# Varying a minibinder against the bacterial UPF0310 protein CSQ89_01325

Target sequence: MRYWIGVVSHDHVLRGITGGFCQLCHGKSGPLGRMEPGDWLIYYSPSEHMGEAGSCQRFTAIGQIQDADAYPVEINADTYYRRNVAYRPCREVPVRPMIEQLTFIRNKQRWGAAFRFGHLEIGQNDFELIARAMLDAAPSAIEPDTHRN

Starting binder sequence: SERPRRLRAAAEELLDKIEAGEATSEERAEYLALLFMLARELKDSDDPADRIVSEAILRYLVYRMRPGIDSVEDILKMTDEEFLAAARKRVAEQ

Predicted complex (target, then binder):
Amino acid sequence: MRYWIGVVSHDHVLRGITGGFCQLCHGKSGPLGRMEPGDWLIYYSPSEHMGEAGSCQRFTAIGQIQDADAYPVEINADTYYRRNVAYRPCREVPVRPMIEQLTFIRNKQRWGAAFRFGHLEIGQNDFELIARAMLDAAPSAIEPDTHRN
Amino acid sequence: SERPRRLRAAAEELLDKIEAGEATSEERAEYLALLFMLARELKDSDDPADRIVSEAILRYLVYRMRPGIDSVEDILKMTDEEFLAAARKRVAEQ
């Protein structure tokens, strides 16, 4: 089981949640091909809208990849690739209070650089830190519902 | 569930315009109102996936509508007409 961050504007995250899918790196198939069914995807949203600077800076969604293969969609004669995601109920969490604790963020003063490529793999400890904050904060650490899968 | 499908399709069409830089201020406000109506339609659905979509929309709208609206509870008290009026105001301030 692997753990991923996708970097997507808040409005595009909402589009994906509404449709039950993820679309990464401007709709390319390559990033989607690295993920396997059951892998966890956390969205980081730097902005509310694409092309806007820094207006969000929150983790905005969390879910598991459901399907084996990316599928194409046609939008205005362009081809975009998607994967289906089982999104979880969650809260949105600011990144700034967590920066010092996240090991994938190597340069704490230039923490935005960790998100520059739009899709990255993270370790389990970093995933659990973010997921615990985003999922129901009830007294138990929230495990993904993997024992029913 | 014909209505949630229509609302979703209408919202997606407006989002396409917004992303292309072709949306008017009114269309940007209408997008937010369509999301609000969709979230309300899905809120009490028997399908858990629909309730997840509803909650995600509502928390997005809280962030989008600040500083005038501070919680999901505040949004859920509004009528469609009240929400659209607030969305128009918020869009005009941007």

All structures and outcomes here are model predictions, untested by experiment.

## 1. What does L15A do in the binder's first helix?

L15A is predicted to strengthen binding. Leucine and alanine both rest against target R15, so the contacts alone don't explain the gain. This mutant becomes the working design.

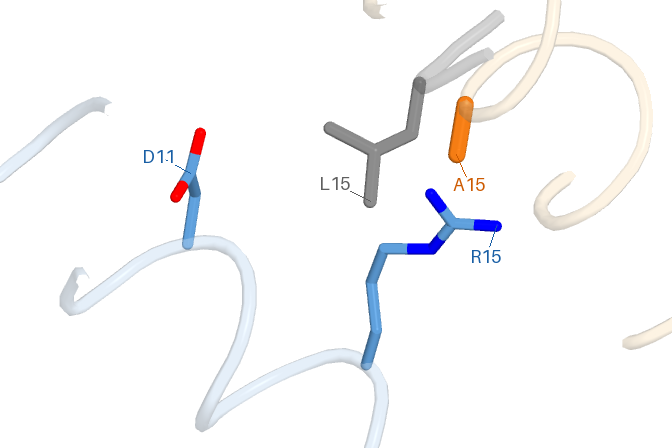
L15A beside target D11 and R15, with the old side chain gray, the new one orange and target residues blue. Throughout, dashed lines are the polar contacts of just the one model drawn; the text goes by what most predictions agree on, which may be fewer bonds.

## 2. How does E19Q fare a turn further along?

With E19Q, predicted binding is about the same, and E19 stays. The glutamate has a hydrogen bond to target H12 and a salt bridge to target R15, while the neutral glutamine hydrogen-bonds to R15. New contacts elsewhere, with target I75 and H49, may compensate.

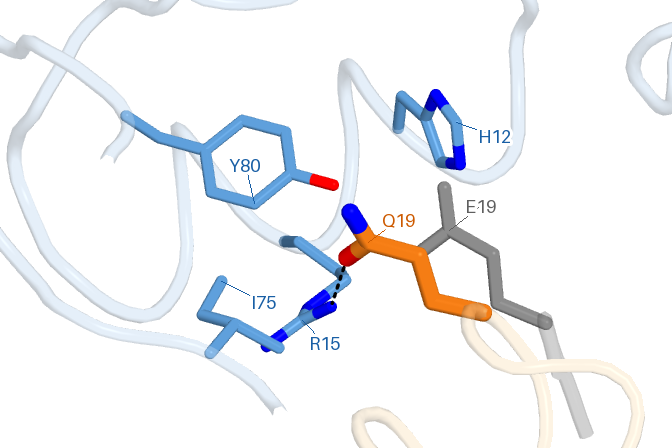
E19Q with target H12, R15, I75 and Y80.

## 3. What happens when I52Q and Y63N come together?

Together, I52Q and Y63N are predicted to weaken binding, and neither is kept. In the working design's third helix, I52 lies against target Y87, R88 and P89, and Y63 against target R58. The mutant cannot be placed reliably on the target. Lost hydrophobic packing is a plausible cause, but neither replacement can be singled out.

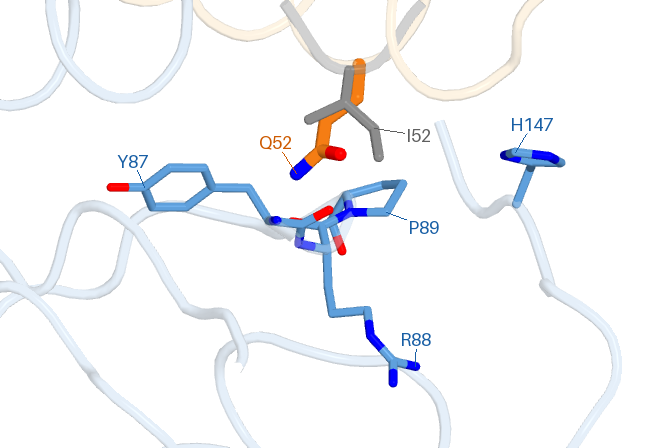
I52Q with target Y87, R88 and P89.

## 4. What about lysine at binder position 15?

Predicted binding is much weaker with A15K, so alanine stays. The mutant's binding arrangement is uncertain, but A15 sits against target R15, where a long, positive lysine could bring crowding and repulsion. Limited room would also fit alanine's advantage over leucine.

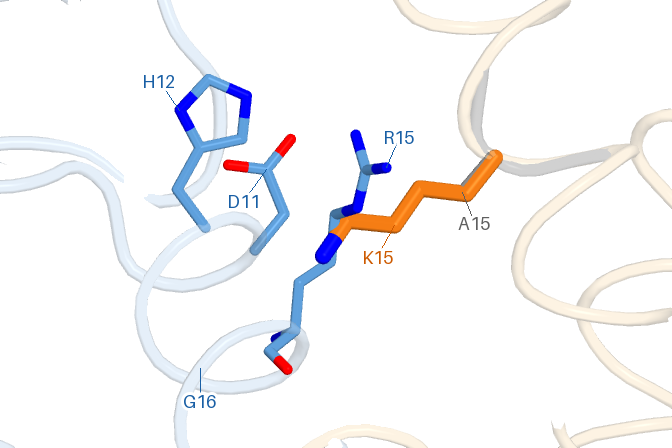
A15K laid onto the earlier design's pose, near target D11, H12, R15 and G16.

## 5. How do E55H and Y60T affect the third helix?

E55H with Y60T gives stronger predicted binding, and both enter the working design. H55 settles against target P89, which E55 only grazed. The bulky Y60 touched target H10, D11 and L14, whereas T60 touches just L14.

The binder also shifts: its L35 and I57 reach target T18 and its A56 reaches target P89, while its I52 and V53 give up some contacts. The smaller threonine may allow this new fit, though this mutant cannot separate the replacements.

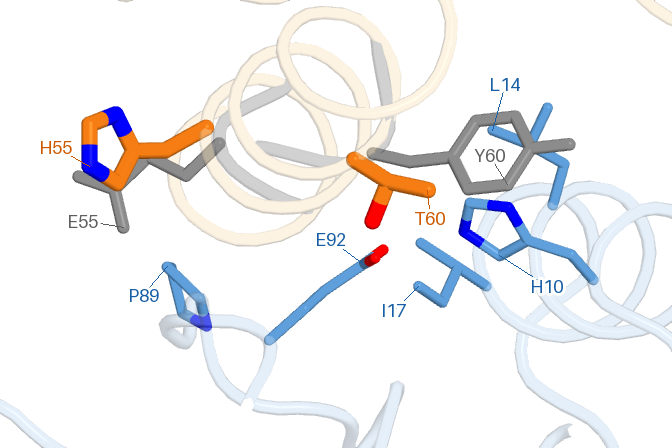
Y60T and E55H, with the old binder laid onto the new pose, near target H10, L14 and P89.

## 6. What follows from Y63Q?

Y63Q is predicted to weaken binding sharply and is dropped. This third-helix tyrosine leans on target E92 and hydrogen-bonds to its backbone, while glutamine hardly reaches it. Binder A56 and L61 also lose contacts, suggesting that the long aromatic side chain helps seat the helix.

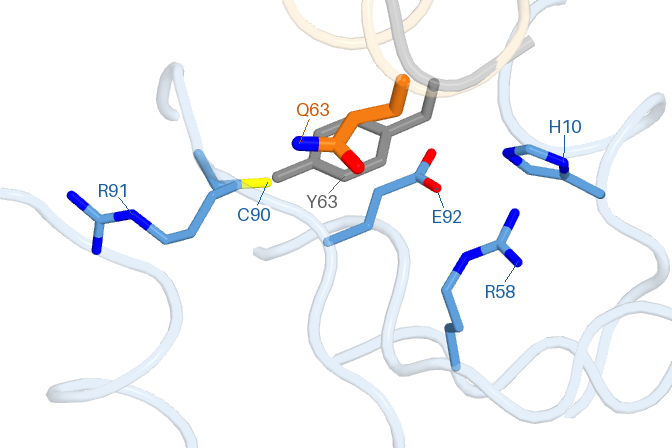
Y63Q with target H10, R58, R91 and E92.

## 7. What does L35H do in the second helix?

L35H makes predicted binding much stronger and joins the working design. Histidine preserves leucine's packing against target L14 and T18 and adds a hydrogen bond to T18. Its polar ring probably suits threonine, which offers both a methyl and a hydroxyl group. Binder R28 also gains a hydrogen bond to target H49.

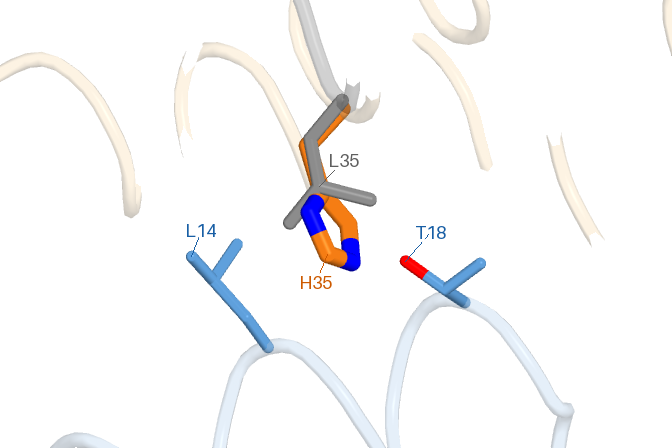
L35H with target L14 and T18.

## 8. How does serine fare at binder position 19?

Predicted binding is far weaker with E19S, so E19 remains. Serine hydrogen-bonds to target R15 but loses the salt bridge, along with the packing and hydrogen bond at target H12. Binder A56 and R59 also leave target P89. Since uncharged glutamine was tolerated, length may matter more than charge, although that comparison used an earlier working design.

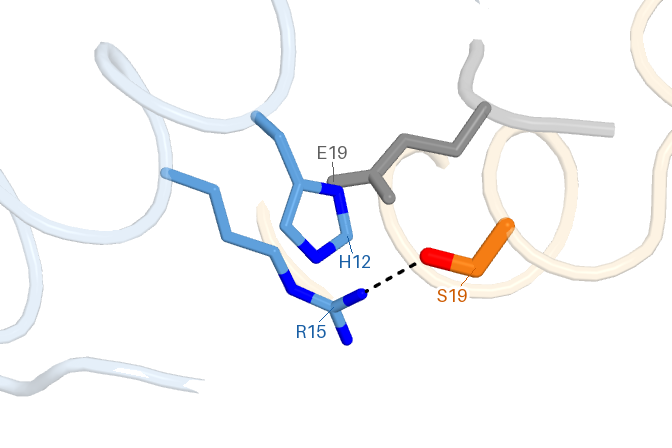
E19S with target H12 and R15.

## 9. What is the effect of Y31E?

Y31E is predicted to weaken binding and is set aside. Y31, in the second helix, only brushes target D11, L14 and R15, and glutamate finds no lasting partner. A negative charge near D11 may be unfavorable. Contacts also rearrange elsewhere, including loss of the bond from binder R28 to target H49, so the cause could be indirect.

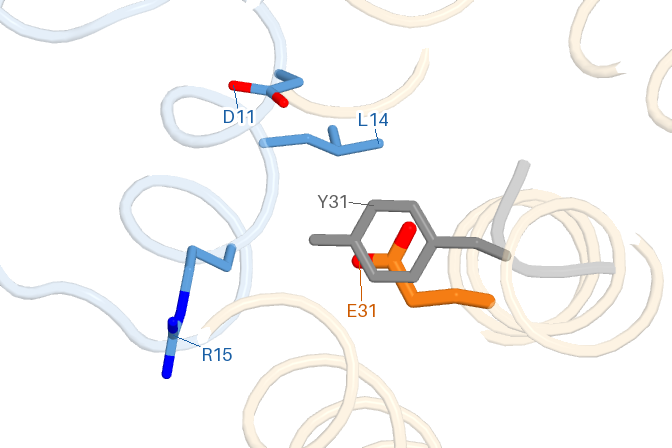
Y31E with target D11, L14 and R15.

## 10. What changes with H55L?

H55L leaves predicted binding essentially unchanged, and H55 stays. Leucine lies against target P89 just as histidine does, suggesting that this contact does not need histidine's ring.

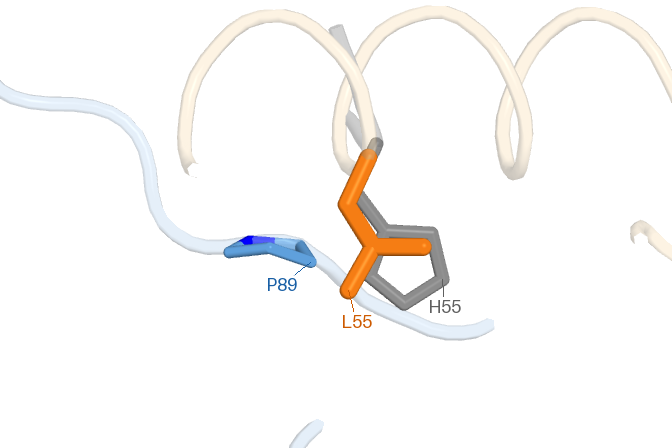
H55L with target P89.

## 11. What if binder position 55 returns to glutamate?

H55E makes little difference to predicted binding, so the working design keeps H55. In this setting glutamate also rests on target P89. That points to Y60T as the likely source of the fifth mutant's gain.

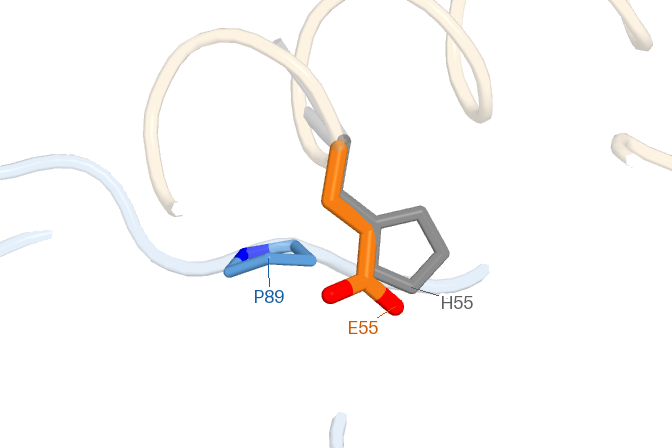
H55E with target P89.

## 12. How does the first helix respond to D16G?

Predicted binding holds about level with D16G, which is not adopted. Aspartate's salt bridge to target R15 gives way to a glancing contact. New interactions, including a salt bridge from binder E12 to target R82, may offset the loss.

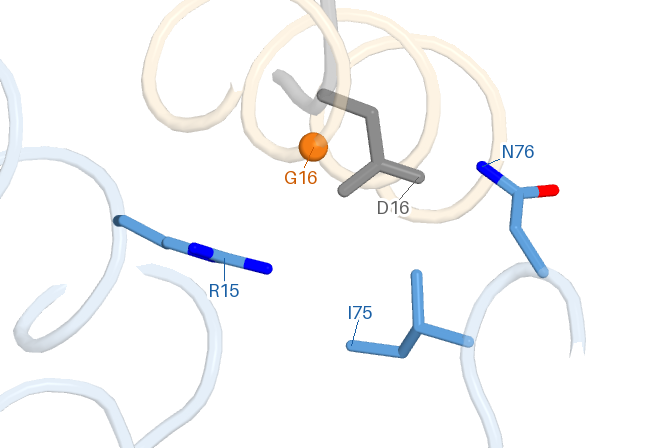
D16G with target R15, I75 and N76.

## 13. What do H35Q and R64Y do together?

Pairing H35Q with R64Y gives weaker predicted binding, and both are dropped. Q35 retains histidine's contacts with target L14 and T18, hydrogen bond included. In the third helix, Y64 trades arginine's salt bridges to target D11 and E48 for backbone hydrogen bonds to target H10 and L14, and lies against both. The lost charge pairing is a reasonable suspect, but neither replacement is tried alone.

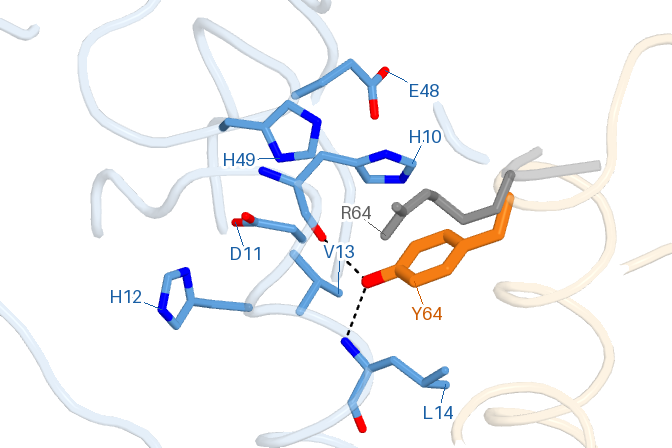
R64Y with target H10, D11, L14 and E48.

## 14. What comes of R59L in the third helix?

R59L has no clear effect on predicted binding, and R59 stays. The binder shifts, but leucine still lies against target P89 and C90. It gives up a hydrogen bond to the C90 backbone and a salt bridge to target D136, while removing a positive charge near target R91. These effects may roughly cancel.

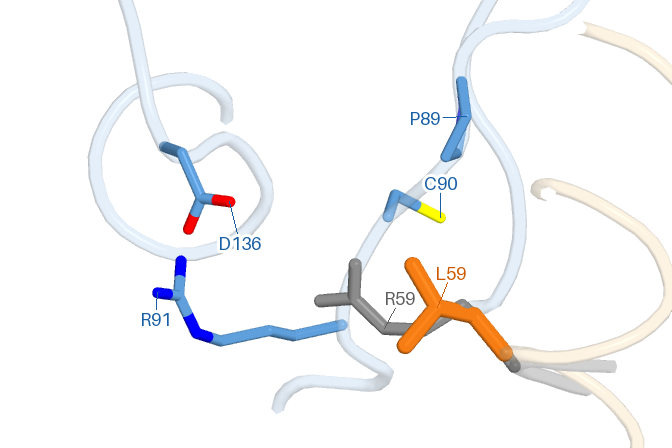
R59L with target P89, C90, R91 and D136.

## 15. And what about aspartate at the same position?

R59D is predicted to weaken binding greatly and is not kept. Aspartate maintains the packing against target P89 and C90 and the backbone hydrogen bond, but loses the salt bridge to target D136. Leucine lacked that bridge too, so repulsion from D136 is a likelier explanation. Binder I52 also loses touch with target P89.

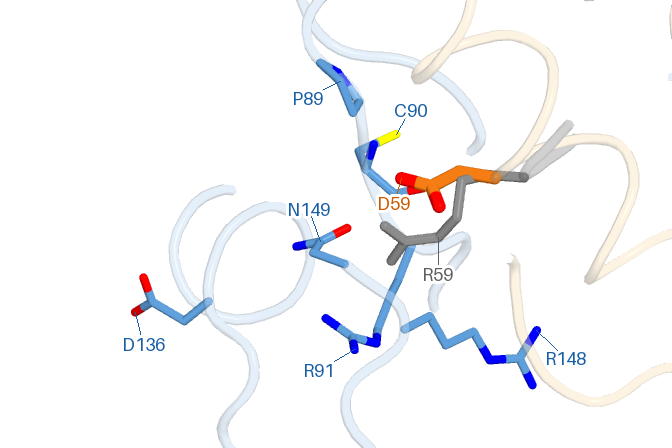
R59D with target P89, C90, R91 and D136.

## What does this target want from a binder?

The best design of the series carries L15A, L35H, E55H and Y60T, and its predicted binding is much stronger than the starting design's, with a confidently modelled interface.

Its sequence: SERPRRLRAAAEELADKIEAGEATSEERAEYLALHFMLARELKDSDDPADRIVSHAILRTLVYRMRPGIDSVEDILKMTDEEFLAAARKRVAEQ

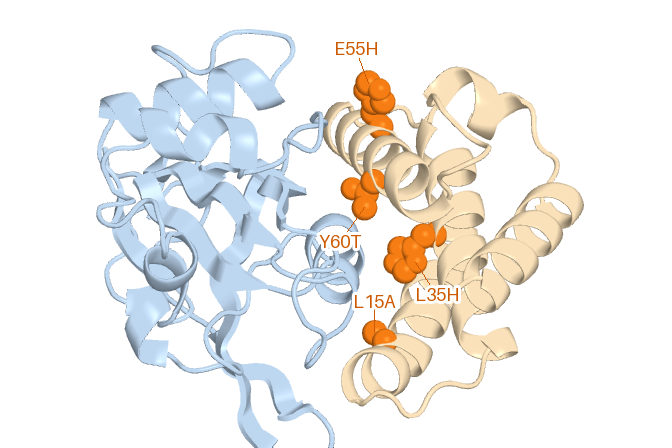
The final complex, with the target pale blue, the binder pale orange and side chains that differ from the start as orange spheres.

In the binder's first helix, the predictions favor a small residue at 15, against target R15, and a long polar one at 19, such as glutamate reaching target H12 and R15. In the second, they favor histidine at 35, which combines packing against target L14 and T18 with a hydrogen bond to T18.

In the third helix, they favor tyrosine at 63 against target E92 and probably a compact threonine at 60 against target L14. Arginine at 64, facing target D11 and E48, and isoleucine at 52, against target P89, also look useful, though that evidence comes from paired replacements.

Binder positions 16 and 55 tolerate the alternatives tried, and 59 accepts arginine or leucine. The predictions argue against lysine at 15, serine at 19, glutamine at 63 and acidic side chains at 31 or 59.